The target is a PD(D/E)XK endonuclease domain-containing protein from Pseudomonadota.

Target sequence: MDVKSSQATGNAAMHYVAWQLSKKGWNVMPTTRNAKGSDLYCSNDAETIIFGVQSKGLSKRGPVGLGSNLTALRSDWWIITINAKSEDPTCFIMTRQEVIDLCFHSDPAKSRAGIQSYWLQPKAYDQPQFRDAWHRLGGPTR

Starting minibinder: GSSKNSAKYKKDKKAIEKVLKAALILKNDPMEFVIKNLEKFAKKGSKLAKKQLKLAKKAQKDSEKPFPDLKDELLAQ

The predicted pose of the binder on its target:
């Protein structure tokens, strides 16, 4: 299976998100291993605000897979980047709970494949209140 | 069309199911991962992959529909 292209998309998205967060004044601490938690941790200078970010990169507007168990989702914030390899990516800033609340459930009882799955569809994340909504993270000046 | 009981059909179906399951947990670009693998299978002669590829591209354009459920979309043709 060819995973190299998806890794490149993910790298582009993650670095774009880190750049955006840095420009807005956050201290950005990328994880360097295949940790089960966040891709980025962010803090203000006073360390009174600390949060984790799950980065999901897409080369085109499309669905995000969430696995088969929503209790396994991690990070405080989820940032979905579309057109991640382009000159003008778009990010959607969501809380983990919003991802859970808005996801699509492919019910195994209704599926001929019998596979429980959860997906975050473009209709769910591509909303004005999430679009490039970096302000939702609060300000780092505290 | 392939017979649903043929050895080739069952082999192709299993390969496609693996790809769709992998895409569910793939961190980035799951739709492109599925499409590229289906294109690969279709080039190797999988009629099942050709059908699934059309469904995957339609789902990619239709933001309200999930990526097609594995067996139901693939096998309900």
């Amino acid at each position: 299976m060819d995973v190299k292209s998806s890794q490149a998309t993910g790298n582009a998205a993650m670095h774009y998100v880190a750049w955006q967060l840095s420009k807005k004044g956050w201290n950005v601490m990328p994880t360097t291993r295949n940790a089960k938690g966040s891709d980025l941790y962010c803090s203000n200078d006073a360390e009174t605000i600390i949060f984790g970010v799950q980065s999901k990169g897409l080369s085109k507007r499309g669905p995000v897979g969430l696995g088969s168990n929503l209790t396994a989702l991690r990070s405080d914030w989820w940032i979905i980047t579309i057109n991640a390899k382009s000159e003008d990516p778009t990010c959607f800033i969501m809380t983990r709970q919003e991802v859970i609340d808005l996801c699509f459930h492919s019910d195994p009882a209704k599926s001929r494949a019998g596979i429980q799955s959860y997906w975050l569809q473009p209709k769910a994340y591509d909303q004005p209140q999430f679009r490039d909504a970096w302000h939702r993270l609060g300000g780092p000046t505290r | 069309g392939s017979s649903k009981n043929s050895a080739k059909y069952k082999k192709d179906k299993k390969a496609i199911e693996k790809v769709l399951k992998a895409a569910l947990i793939l961190k980035n670009d799951p739709m492109e991962f599925v499409i590229k693998n289906l294109e690969k299978f279709a080039k190797k002669g999988s009629k099942l992959a050709k059908k699934q590829l059309k469904l995957a591209k339609k789902a990619q354009k239709d933001s309200e529909k999930p990526f097609p459920d594995l067996k139901d979309e693939l096998l309900a043709q």

All structures and binding effects here are computed, not measured, and may be mistaken.

## Candidate 1: N28D+K71I

The binder's loop residue N28 rests against target G10 and G57, hydrogen-bonding to the G57 backbone, while its K71 has no lasting contact. Does N28D+K71I tighten or loosen binding?

It tightens it greatly, by the look of the prediction, and this candidate becomes the incumbent. D28 only grazes target S6. Binder L24 moves from target G67, S117 and W119 to I115, and binder F67 gains a backbone hydrogen bond to target Q121. This rearrangement may help, but neither swap can take sole credit.

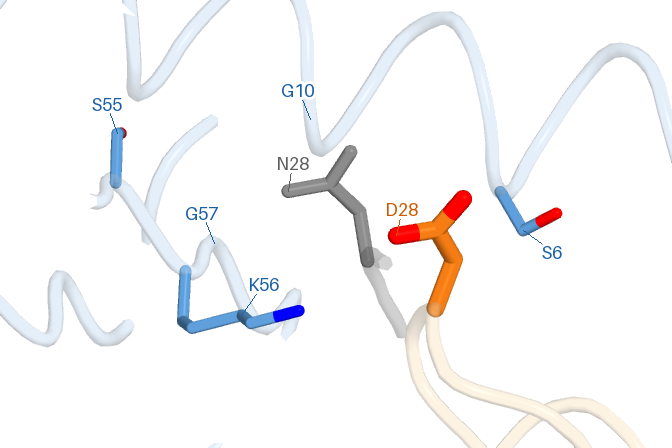
N28D beside target S6, G10 and G57, with the old side chain gray, the new one orange and target residues blue. Only one of the repeated predictions is pictured each time, with dashes for its possible hydrogen bonds; the text goes by what most predictions agree on, which may be fewer bonds.

## Candidate 2: N37E+K65Y

Binder N37, in helix 2, lies against target M1, and binder K65 brushes target Q121. Would N37E+K65Y count as affinity-maturing?

No, it erodes predicted affinity. E37 adds a hydrogen bond to the target's M1 backbone and Y65 still brushes Q121, so the contacts leave the loss unexplained.

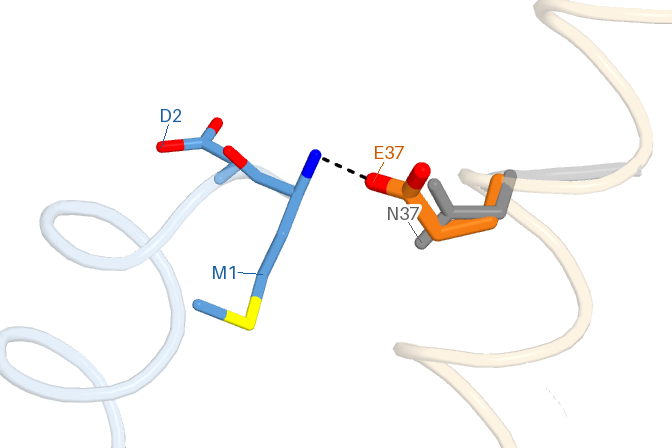
N37E near target M1 and D2.

## Candidate 3: D69E+D72I

In binder helix 4, D69 skims target F104, while D72 sits against target S111 and R112 and hydrogen-bonds to the R112 and A113 backbone. Is D69E+D72I an upgrade or a downgrade?

A predicted downgrade. E69 behaves as before, but I72 and binder L75 both lose hold of that target loop. A likely cause is that isoleucine's side chain cannot accept hydrogen bonds from backbone amides.

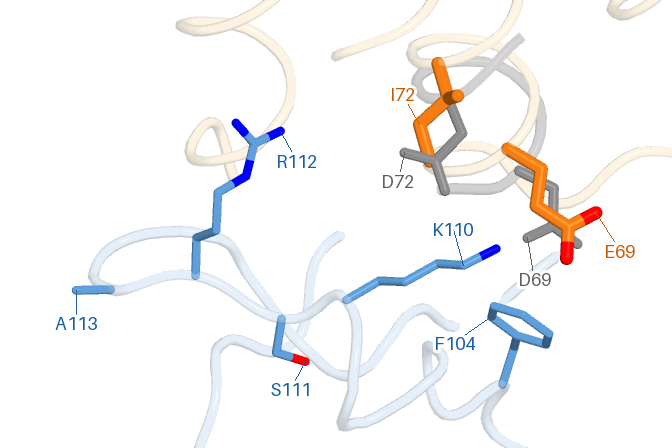
D72I and D69E with target F104, S111, R112 and A113.

## Candidate 4: K27D+D29H

Binder K27 just reaches target K56, and binder D29 leans on target L58 while hydrogen-bonding to the side chain and backbone of S59. True or false: K27D+D29H binds less well than the incumbent?

True, as modelled. D27 forms a salt bridge with target K56, but H29 turns to target M1, S6 and T9. Losing the S59 bonds probably outweighs the new charge pair.

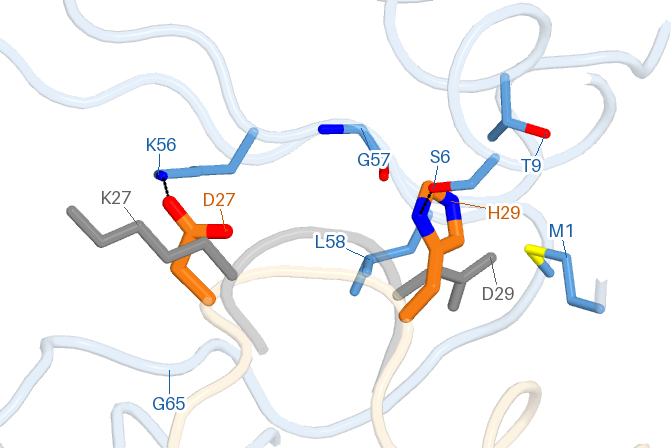
D29H and K27D among target M1, S6, T9, K56 and L58.

## Candidate 5: N37L+K65Y+D72E

Binder N37 meets target M1, K65 grazes target Q121, and D72 grips the target's S111–A113 loop. Suppose N37L+K65Y+D72E is claimed to beat the incumbent: agree or disagree?

Disagree; it is predicted to bind far worse. L37 leaves M1, though Y65 gains a backbone hydrogen bond to Q121. E72 bonds to S111 and R112 but no longer to A113. The longer acid may fit that loop poorly, but any of the swaps could contribute.

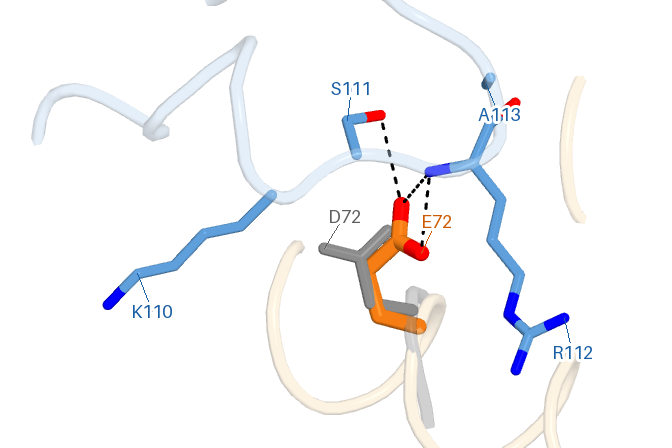
D72E against target S111, R112 and A113.

## Candidate 6: E32D+E64D

Binder E32 lightly touches target S59 and K60, and binder E64 forms a salt bridge with target K123. Should we prioritize making E32D+E64D?

There is no particular reason to; computed binding is about unchanged, and the incumbent stays. D32 hydrogen-bonds to S59 and D64 keeps the bridge, suggesting that shorter acids are tolerated here.

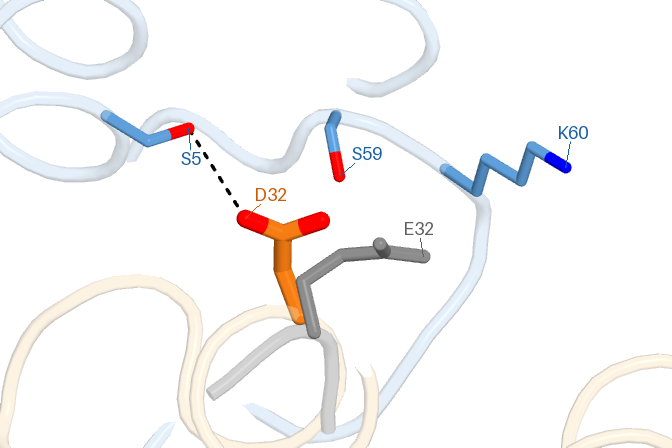
E32D near target S5, S59 and K60.

## Candidate 7: D29S+D72P

Binder D29 hydrogen-bonds to target S59, and binder D72 to target R112 and A113. With D29S+D72P, is binding tightened or loosened?

Loosened severely, the prediction suggests. No reliable bound arrangement emerges, so new contacts cannot be read. Plausibly two anchors go at once, and proline may also distort helix 4.

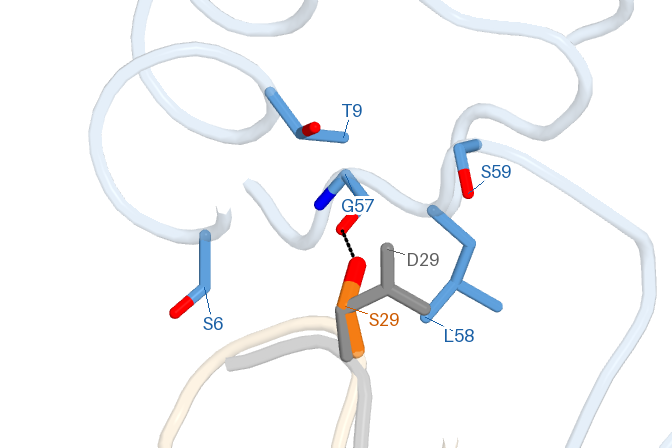
The D29S site with target G57, L58 and S59.

## Candidate 8: S3F+Q77L

S3 and Q77, at opposite ends of the binder, make no stable target contact. Does S3F+Q77L mature affinity?

No, predicted affinity stays roughly flat, and neither swap is kept. Binder F33 loses touch with target M1, and neither new side chain finds a partner. Hydrophobic bulk seems to add little where it meets nothing.

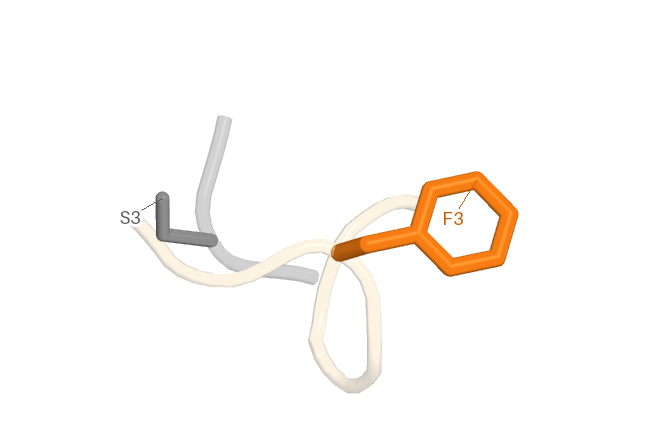
S3F, with the old binder overlaid on the new pose and no target residue close enough to draw.

## Candidate 9: G1S+N5G+K51I

The binder's G1 and N5, in its opening loop, and K51, in helix 3, have no regular target partners. Upgrade or downgrade for G1S+N5G+K51I?

Neither; it is a sideways move in predicted binding, and the incumbent stands. The replacements also stay off the target, which probably explains the indifference.

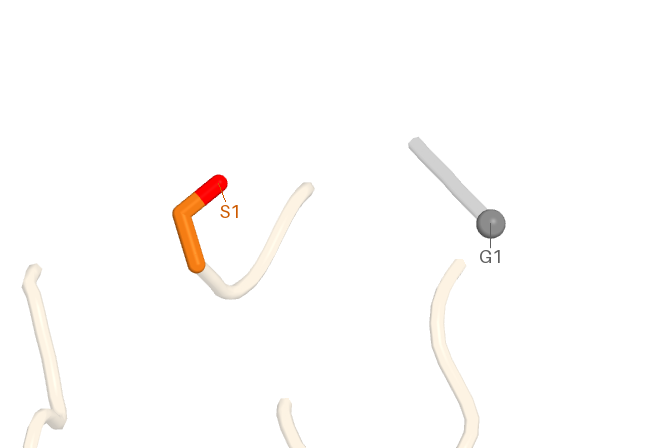
G1S, with the old binder superimposed on the new pose and no target residue within drawing range.

## Candidate 10: F67Y+L75W

Binder F67 nestles against target P63 and W119, its backbone bonding to Q121, while binder L75 rests on target R112 and A113. True or false: F67Y+L75W falls short of the incumbent?

True, it is expected to bind less well. W75 keeps both partners, but Y67 retains only W119. The added hydroxyl may suit this nonpolar patch poorly, though the bulk of W75 could also matter.

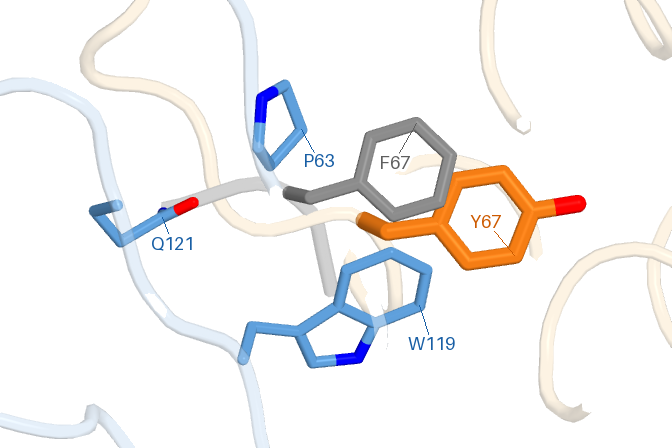
F67Y beside target P63, W119 and Q121.

## Candidate 11: M31I+K65S

Binder M31, in helix 2, lies on target P63, and binder K65 skims target Q121. Would you agree that M31I+K65S makes a better binder?

You should disagree; modelled binding is far worse. I31 still meets P63, and S65 gains a backbone hydrogen bond to Q121, so the contacts do not account for the drop. Branched isoleucine might sit awkwardly in the helix.

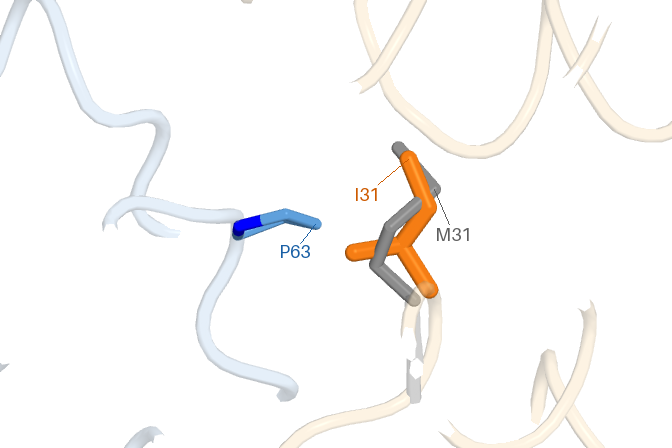
M31I against target P63.

## Candidate 12: P30I+P68F

Binder P30 contacts target P63 and W119, and binder P68 fits against target F104, S106 and W119. Does P30I+P68F deserve priority?

No, move it down the queue; predicted binding falls sharply. The binder shifts on the target, and each new residue keeps only W119. The compact, rigid prolines probably provide a fit that larger side chains cannot reproduce.

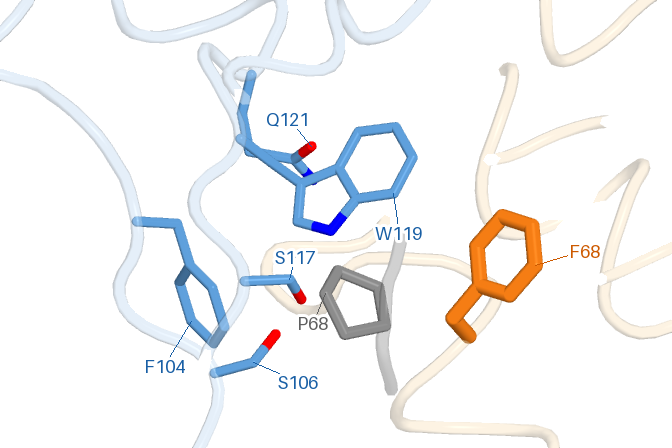
P68F with target F104, S106 and W119.

## Candidate 13: M31G+E32R

Binder M31 touches target P63, and binder E32 sits at the edge of target S59 and K60. Tighter or looser with M31G+E32R?

Looser, going by the prediction. G31 gives up P63, and R32 hydrogen-bonds to target S5 but brings its positive charge near target K85. Repulsion, lost packing and glycine's flexibility could each play a part.

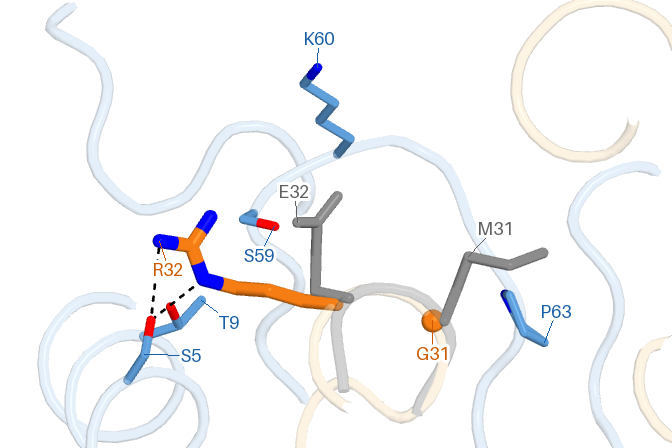
E32R and M31G near target S5, S59, K60 and P63.

## Candidate 14: L26F+E64Q

Binder L26 grazes target G65 and W119, and binder E64 pairs with the charge of target K123. Is L26F+E64Q an affinity-maturing change?

Yes, predicted affinity improves, making this the incumbent. F26 has no settled contact and Q64 merely brushes K123, so direct contacts offer no explanation. The benefit may be indirect, since binder L24 now reaches target W119 and binder A76 reaches target R112.

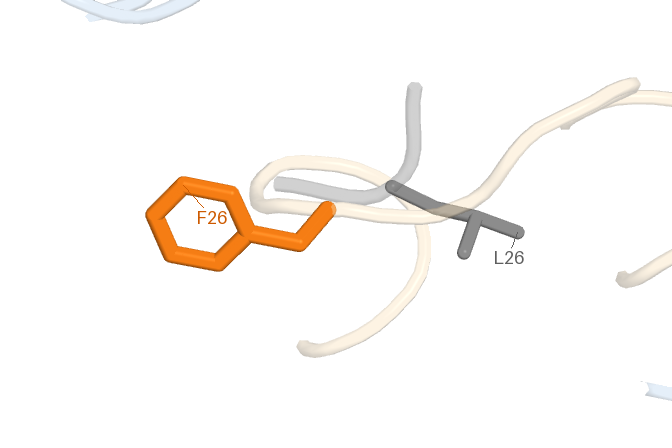
L26F, with no target residue near enough to show.

## Candidate 15: D29S+E32H

Binder D29 still hydrogen-bonds to target S59, and binder E32 skims target S59 and K60. Is D29S+E32H a step up or down?

A large step down in computed binding. S29 only brushes target S6, G57 and L58, and H32 holds nothing. As with histidine at 29, the S59 bonds vanish, which points to a need for aspartate, although no candidate changes it alone.

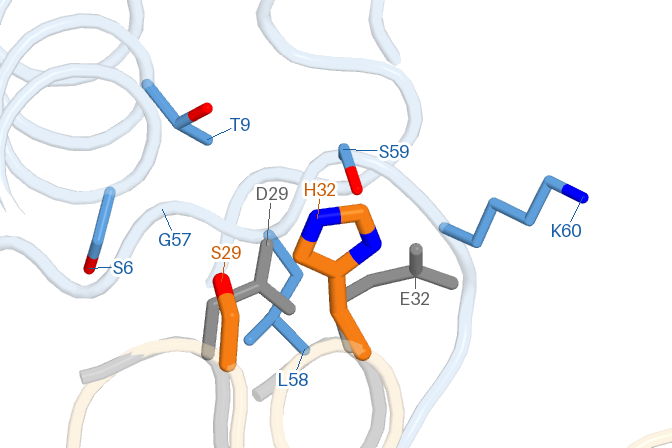
D29S and E32H with target S6, G57, L58, S59 and K60.

## Candidate 16: K11R+Q64E+F67M

On the binder, K11 has no steady partner, Q64 grazes target K123, and F67 engages target P63, W119 and Q121. True or false: K11R+Q64E+F67M no longer matches the incumbent's binding?

False; it is predicted to bind better, and it takes over. The restored E64 forms a salt bridge with target R61, rests on P122 and K123, and hydrogen-bonds to Q121 and K123. M67 keeps P63 and W119, while binder P30 and M31 lose P63. Binder F26 now meets target V3 and S6, and R11 stays unengaged. The network around E64 may drive the gain, perhaps helped by flexible methionine.

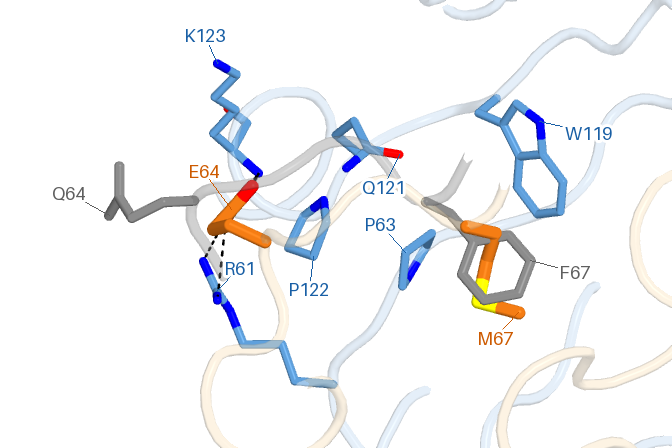
Q64E and F67M among target R61, P63, W119, Q121 and K123.

## What this target wants

The best design overall is candidate 16, which carries K11R+L26F+N28D+F67M+K71I and is predicted to bind far better than the start.

Its sequence: GSSKNSAKYKRDKKAIEKVLKAALIFKDDPMEFVIKNLEKFAKKGSKLAKKQLKLAKKAQKDSEKPMPDLIDELLAQ

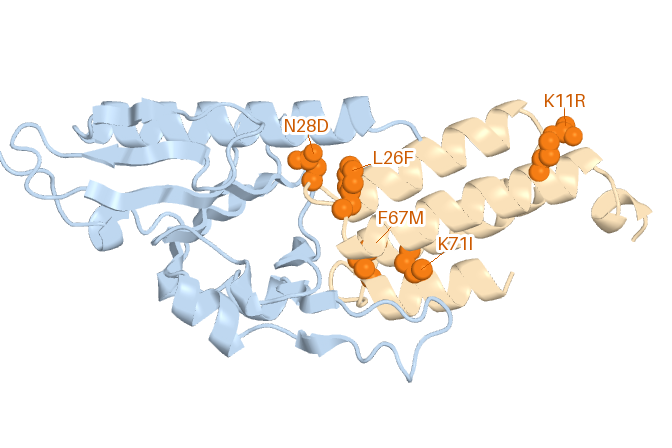
The whole final complex, with the target pale blue, the binder pale orange and side chains that differ from the start as orange spheres.

Because the swaps come in groups, each positional preference is an inference. The predictions favor aspartates at binder positions 29 and 72, hydrogen-bonding to the target loops around S59 and R112. They also favor binder prolines at 30 and 68, with methionine or phenylalanine at 67, covering the target's nonpolar P63, F104 and W119.

In the best model, binder acids D28, E32 and E64 pair with target R33, K85 and R61, respectively, though position 64 appears to tolerate aspartate or glutamine. Binder F26 and F33 cover the target's N-terminal segment.

The predictions argue against replacing either anchoring aspartate, enlarging the prolines, putting tyrosine at 67 or placing a positive charge at 32. Candidates that alter binder M31, N37 or K65 also fare worse, for less clear reasons, while swaps at the binder's ends offer little.